The starting design is a 73-residue helical minibinder that sits against the strands and loops of its target, a SHOCT domain-containing protein from Myroides. Nothing here has been tested at the bench: the structures and all changes in binding are computed.

Target sequence: MQLKKQNIPNMKKLFSIIVLLNSTTFFAQTADYGKIRKGKETFTEYISKNGDLIKVGDTLIIGRSLDADGFRFINQNGEKMYVGYEGKKYIPTKIQSHGKEKTGISIWLRSKSFGQYSIDIDYENALSTGEIINPKGRLTKEQAINKLKEKKELLDLQIITQEEYDRIKEEMVKYIN

Starting binder sequence: MTVDDLDDAQVERKVGQLFQDLDPPELFFFNNARDAYAKQNGGVVDVAVLRDAMRQFLVTMYDDEDAEAFLRS

The predicted pose of the binder on its target:
Amino acid sequence: MQLKKQNIPNMKKLFSIIVLLNSTTFFAQTADYGKIRKGKETFTEYISKNGDLIKVGDTLIIGRSLDADGFRFINQNGEKMYVGYEGKKYIPTKIQSHGKEKTGISIWLRSKSFGQYSIDIDYENALSTGEIINPKGRLTKEQAINKLKEKKELLDLQIITQEEYDRIKEEMVKYIN
Amino acid sequence: MTVDDLDDAQVERKVGQLFQDLDPPELFFFNNARDAYAKQNGGVVDVAVLRDAMRQFLVTMYDDEDAEAFLRS
Repeated sequence: MQLKKQNIPNMKKLFSIIVLLNSTTFFAQTADYGKIRKGKETFTEYISKNGDLIKVGDTLIIGRSLDADGFRFINQNGEKMYVGYEGKKYIPTKIQSHGKEKTGISIWLRSKSFGQYSIDIDYENALSTGEIINPKGRLTKEQAINKLKEKKELLDLQIITQEEYDRIKEEMVKYIN
Repeated sequence: MTVDDLDDAQVERKVGQLFQDLDPPELFFFNNARDAYAKQNGGVVDVAVLRDAMRQFLVTMYDDEDAEAFLRS
């Protein structure tokens, strides 16, 4: 049994031409919260509601599910993602809009980080509820307050020093005001 | 044409078509809508629940032209 060699050479030349034509035009495709007008558009970067820049390839962390039976804003095979993925790393390979302008556009992350099914995350809702954590992102006011409360307890127990607490307080005040 | 112009058999056929056609986030949205309406219907997924879920899905996720084309197909 022999393969058809004529198809291989023609496809190789065609691929070379297509790659050459596109090699100088590759740009980051950036979505900006509130400026996205269509669903089903694909991006490499997203400027989120709180101003954080999210890129394909970034490492995010799965947080705690909002519901007892799964993650409310994280899709696995058409259903809520199982709670057993709490704490795992999530690396988006695609950023895509869904919905329409009149009723609201949402930005979804996609990855196959955990198996054969894609895991899709409604970023803004997952972030605001703690179902996803951006470890390089800014904190919400509530998260900053809670972090200060936790560190104050450690200071009172003499586990951390006053200097360590003061450094954390200085950083957290940026999110509270 | 709207979802309310379909009879029950047509609703079931169109929902089956959605299950074949939807991207994962869209399917997730539809399943969540179905489950919310089912909760209001004693936990039962019947044709009325599917009709309501499809109406909410099309209004939210498709522009009017795409929704009409889908319903007429």

The binder holds on in two places. From its second helix, Phe28 nestles among target residues that include Phe73, Ile74, Asn75 and Trp108, while Pro25 rests on the target's His98, Trp108 and Asp120. Nearby, binder Asp23 and Glu26 form salt bridges with target Lys40, and binder Asn31 hydrogen-bonds to the backbone of target Gly78. The second hold runs from the end of the binder's third helix into the fourth, where residues 59 to 64 meet the target's His98, Gly99, Lys100 and Thr103.

The first mutant has glutamate in place of Leu58, in the binder's third helix, and its predicted binding is far weaker than that of the start. Leucine only grazes target Lys100, yet with glutamate the binder cannot be placed reliably on the target. So marginal a contact does not explain the loss; the leucine may instead support the binder's own fold.

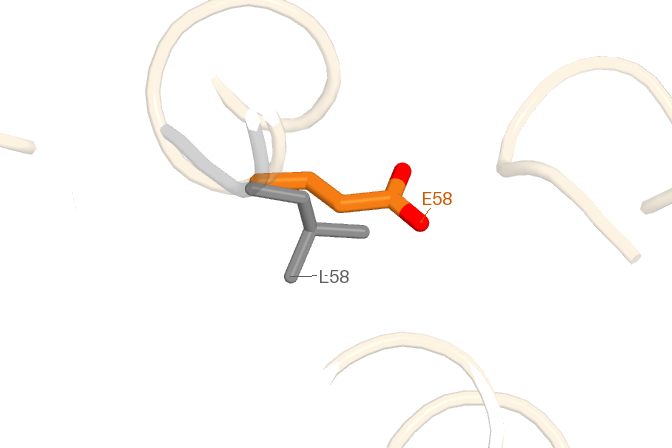
Glutamate (orange) in place of binder Leu58 (gray), with no target residue, blue in these close-ups, near enough to be drawn. Dashes in these pictures mark polar contacts in a single prediction; the text counts only contacts that most of the models share.

With leucine in place of Met61, the binder scores below the starting design. Methionine lies against the target's His98 and Gly99, whereas the mutant's position is uncertain. Both side chains are hydrophobic, so shape is the likely difference: a branched leucine may fit less well than a slender, flexible chain.

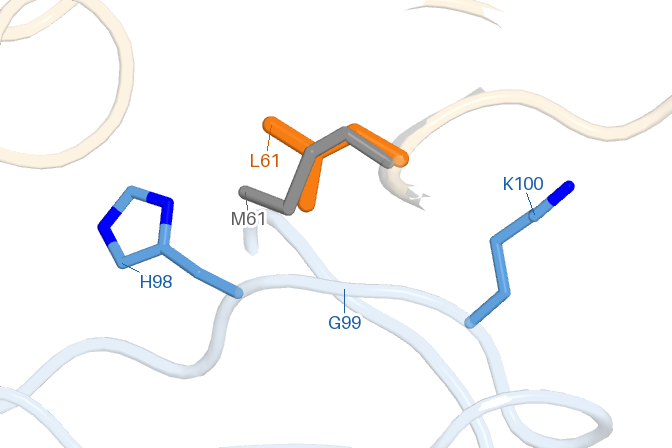
Leucine in place of binder Met61, beside target His98, Gly99 and Lys100.

Tryptophan in place of Asp64, in the fourth helix, is strongly disfavored by the calculation. The aspartate forms a salt bridge with target Lys100, which a neutral indole cannot do, and no dependable complex emerges for the mutant. The lost charge, the added bulk or both could be responsible.

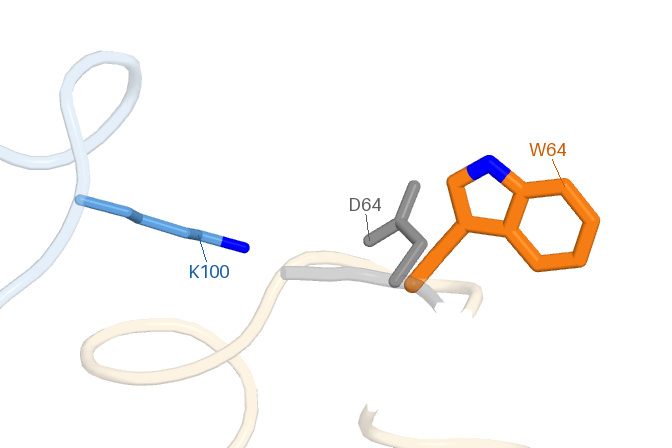
Tryptophan in place of binder Asp64, laid onto the earlier design's pose near target Lys100.

A mutant with tryptophan in place of Tyr62, in the loop after the third helix, has much higher predicted affinity and becomes the current lead. Either residue hydrogen-bonds to target Lys100 through its backbone, and the only new contact lies elsewhere, as binder Glu26 settles against target Lys40. This hardly accounts for so large a gain. The bigger ring may steady the binder's loop.

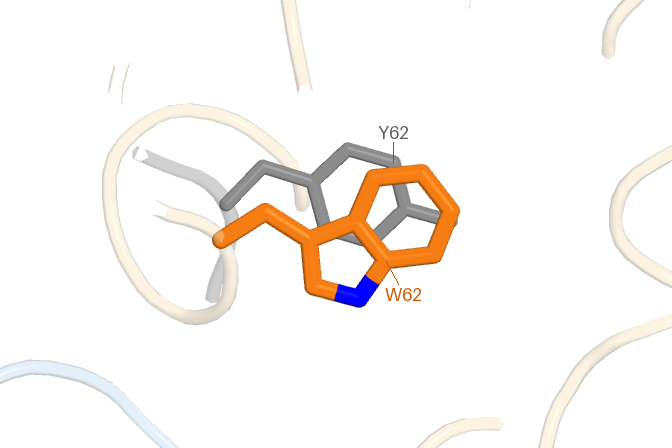
Tryptophan in place of binder Tyr62, with no target residue close enough to be drawn.

Combining tyrosine in place of Pro25, glutamate in place of Trp62 and lysine in place of Asp63 gives a mutant that scores far below the current lead. How it would dock is unresolved. It gives up the compact proline that fits against target His98, Trp108 and Asp120, discards the newly acquired tryptophan, and puts a positive charge near target Lys100. Any of these could be costly.

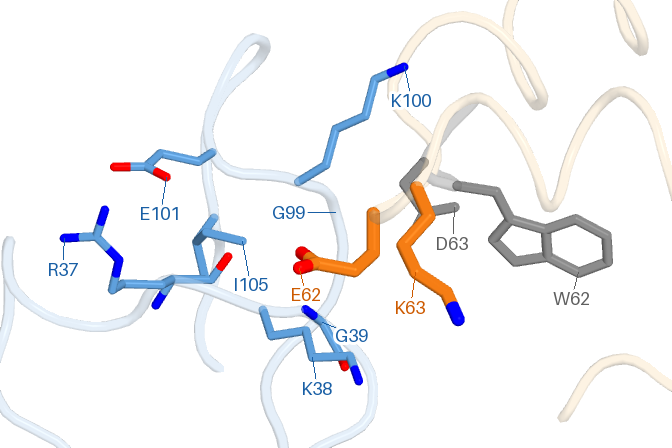
Glutamate in place of binder Trp62 and lysine in place of Asp63, laid onto the earlier pose near target residues including Lys38, Gly99, Lys100 and Glu101.

Leucine in place of Glu26, tyrosine in place of Phe28 and tryptophan in place of Asp63 together make predicted binding much weaker. In the current lead, Glu26 pairs with target Lys40, Phe28 is closely surrounded, and Asp63 just brushes target Lys100. The mutant finds no well-defined seat. Removing a salt bridge and adding a hydroxyl to a snugly held ring are both plausible causes, but their effects cannot be separated.

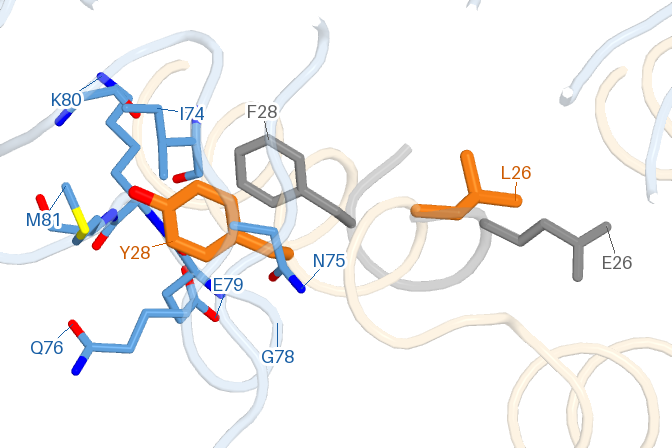
Tyrosine in place of binder Phe28 and leucine in place of Glu26, laid onto the earlier pose with target residues including Ile74, Asn75, Glu79 and Lys80.

Another mutant carries leucine in place of Phe28 and asparagine in place of both Asp63 and Asp64, and it is heavily disfavored by the calculation. Its placement is too doubtful for new contacts to be read. Leucine probably fills less of the space between target Ile74, Lys80 and Trp108 than the phenyl ring does, and an amide at position 64 cannot keep the salt bridge to target Lys100. No single substitution can be blamed.

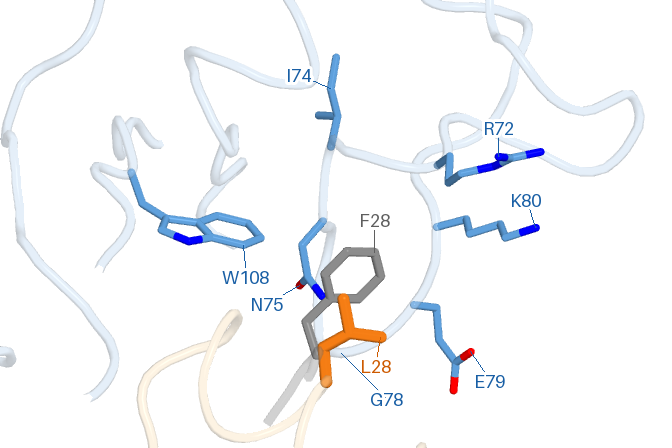
Leucine in place of binder Phe28, among target Arg72, Ile74, Asn75, Gly78, Glu79, Lys80 and Trp108.

With glycine in place of Met61, predicted affinity is far lower than in the current lead. The side chain that leans on target His98 is gone, and the modelled complex is no longer trustworthy. Glycine may also loosen the end of the third helix. Taken with the leucine mutant, this suggests that the position needs both reach and a suitable shape.

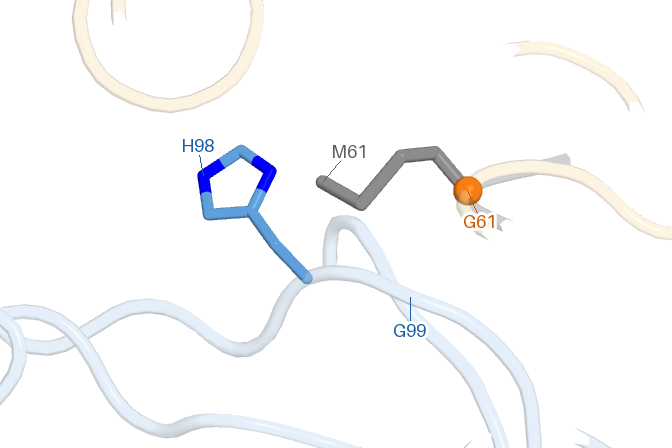
Glycine in place of binder Met61, laid onto the earlier pose beside target His98 and Gly99.

Isoleucine in place of Asp21, in the first helix, leaves predicted binding about the same. Neither residue keeps up a contact with the target, which may be why so sharp a change of chemistry is tolerated. The substitution is not carried forward.

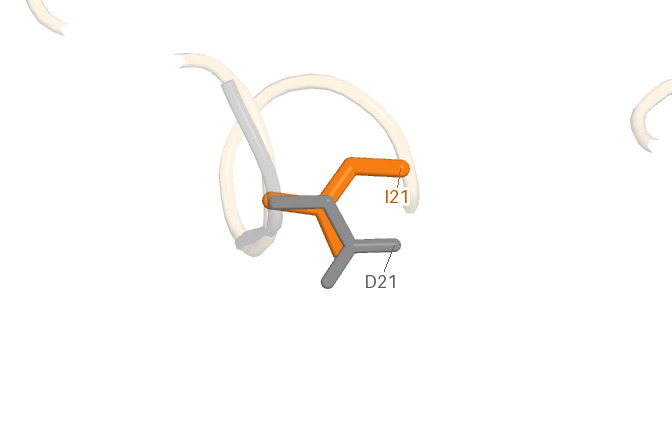
Isoleucine in place of binder Asp21, with no target residue within drawing range.

The mutant with asparagine in place of Val59 scores roughly level with the current lead and does not replace it. This third-helix position hydrogen-bonds to target Lys100 through its backbone both before and after the change. A main-chain bond can survive a new side chain, provided the backbone stays put.

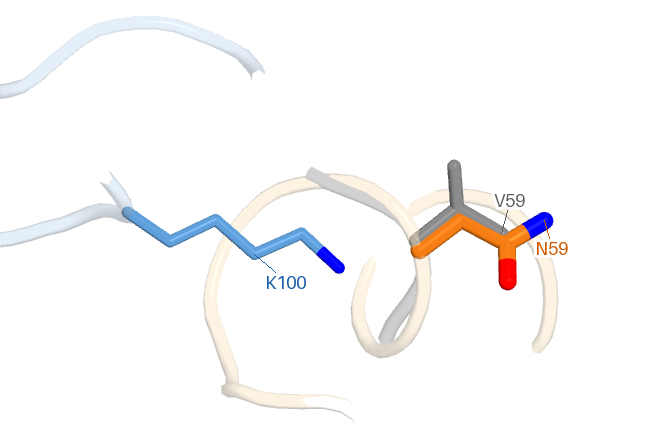
Asparagine in place of binder Val59, next to target Lys100.

Putting isoleucine in place of Arg34, in the second helix, makes predicted binding far weaker. Arginine has only a glancing contact with target Glu79, and isoleucine has no lasting one. Other contacts shift as well: binder Asp23 trades its salt bridge with target Lys40 for one with Arg110, while binder Glu26 and Phe28 lose their packing against target Lys40 and Phe73, respectively. The arginine may help by offsetting the repulsion between binder Asp35 and target Glu79, which lie close together.

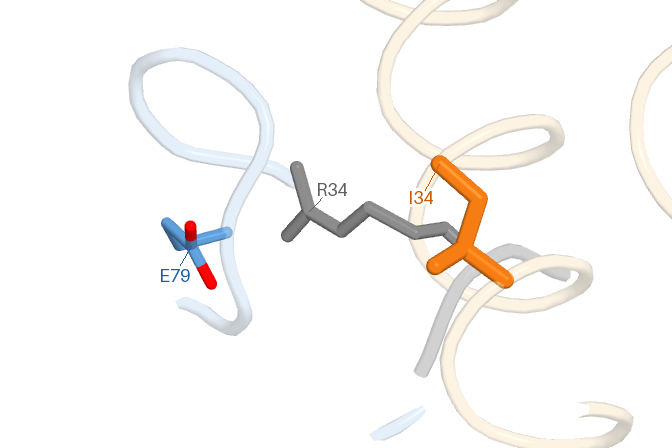
Isoleucine in place of binder Arg34, near target Glu79.

Serine in place of Asp7, arginine in place of Asn31 and tyrosine in place of Met61 yield a mutant with much lower predicted affinity. No clear binding arrangement is found for it. Asp7 has no regular partner on the target, but Asn31 bonds to the backbone of target Gly78 and Met61 rests on target His98. Bulkier residues at those two sites are the likelier causes, though neither substitution is tested alone.

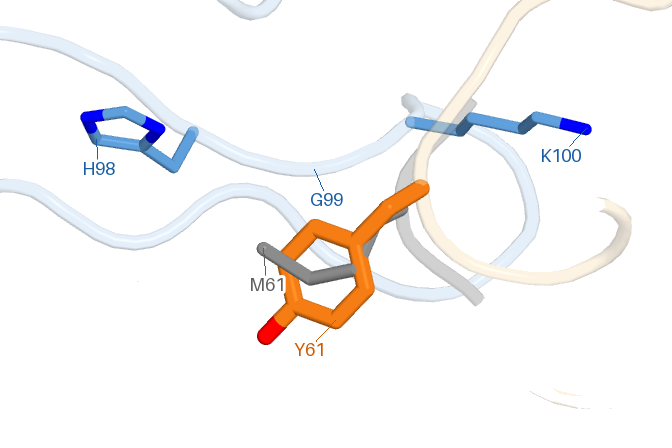
Tyrosine in place of binder Met61, with target His98, Gly99 and Lys100.

Isoleucine in place of Phe29, in the second helix, is favored by the calculation and joins Trp62 in the current lead. The phenylalanine makes no persistent contact with the target, whereas isoleucine presses against target Trp108. Elsewhere, binder Thr60 gains packing with target Thr103, and binder Glu26 loses its packing with target Lys40. The smaller, branched side chain seems to extend the hydrophobic patch that Pro25 and Phe28 already form around the target's indole.

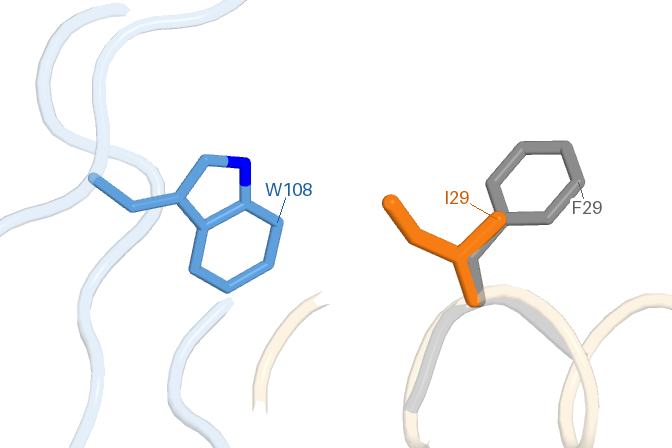
Isoleucine in place of binder Phe29, beside target Trp108.

With glutamine in place of Asp23, in the loop before the second helix, predicted affinity is essentially unchanged, and the current lead stands. The salt bridge to target Lys40 gives way to a hydrogen bond with target Gln96, while contact with target His98 remains. One polar interaction appears to make up for the other.

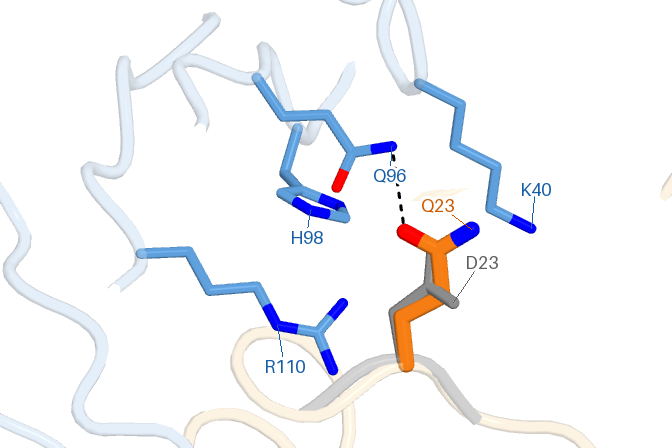
Glutamine in place of binder Asp23, among target Lys40, Gln96, His98 and Arg110.

A mutant with glycine in place of Pro24, glutamine in place of Met61 and glutamate in place of Asp63 scores above the current lead, and all three substitutions are kept. Where proline lay against target Arg110, glycine makes a backbone hydrogen bond to target Asn75. Glutamine, unbranched and about as long as methionine, exchanges packing on target His98 and Gly99 for a hydrogen bond to the Gly99 backbone. Glutamate, like the aspartate before it, scarcely reaches target Lys100. In addition, target Arg110 gains a salt bridge from binder Asp23 and packing from Pro25, and the backbones of binder Thr60 and target Lys100 become hydrogen-bonded. Removing the proline ring may let the binder settle more closely, but the gain belongs to the set as a whole.

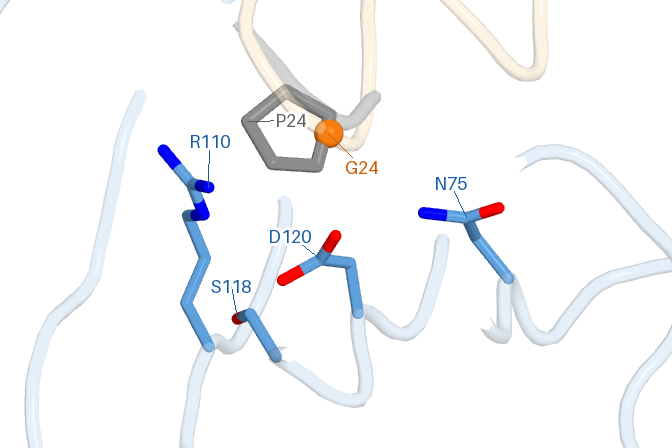
Glycine in place of binder Pro24, with target Asn75, Arg110, Ser118 and Asp120.

This mutant is the best of the series, with a confidently modelled interface and far stronger predicted binding than the start. It differs from the starting design in carrying Gly24, Ile29, Gln61, Trp62 and Glu63.

Final binder sequence: MTVDDLDDAQVERKVGQLFQDLDGPELFIFNNARDAYAKQNGGVVDVAVLRDAMRQFLVTQWEDEDAEAFLRS

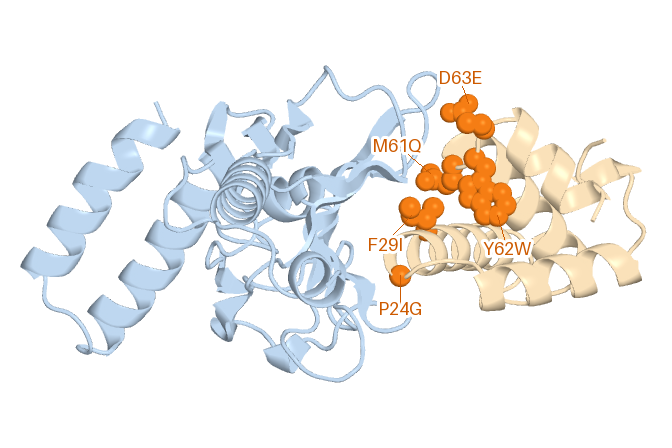
The whole final complex, with the target in pale blue, the binder in pale orange and the side chains that differ from the start as orange spheres.

The predictions favor a binder that covers target Trp108 and its surroundings with closely fitted nonpolar side chains: proline at 25, phenylalanine at 28 and isoleucine at 29. Polar contacts ring this patch, with binder Asp23 and Glu26 meeting target Arg110 and Lys40, and binder Gly24 and Asn31 bonding to target Asn75 and Gly78. Along the target's Lys100 loop, the favored arrangement uses backbone hydrogen bonds from binder positions 59, 60 and 62, a long unbranched side chain at 61, tryptophan at 62 and aspartate at 64. Binder positions 21, 23 and 59 each tolerate the one alternative tried.

The calculation argues against leucine or glycine at binder position 61, tryptophan at 64, glutamate at 58 and isoleucine at 34. The last two show that residues with little direct contact, here Leu58 and Arg34, can still be worth preserving. Substitutions at 25, 26, 28 and 31 are disfavored only in combination with others, so the case for keeping those residues rests largely on their modelled contacts.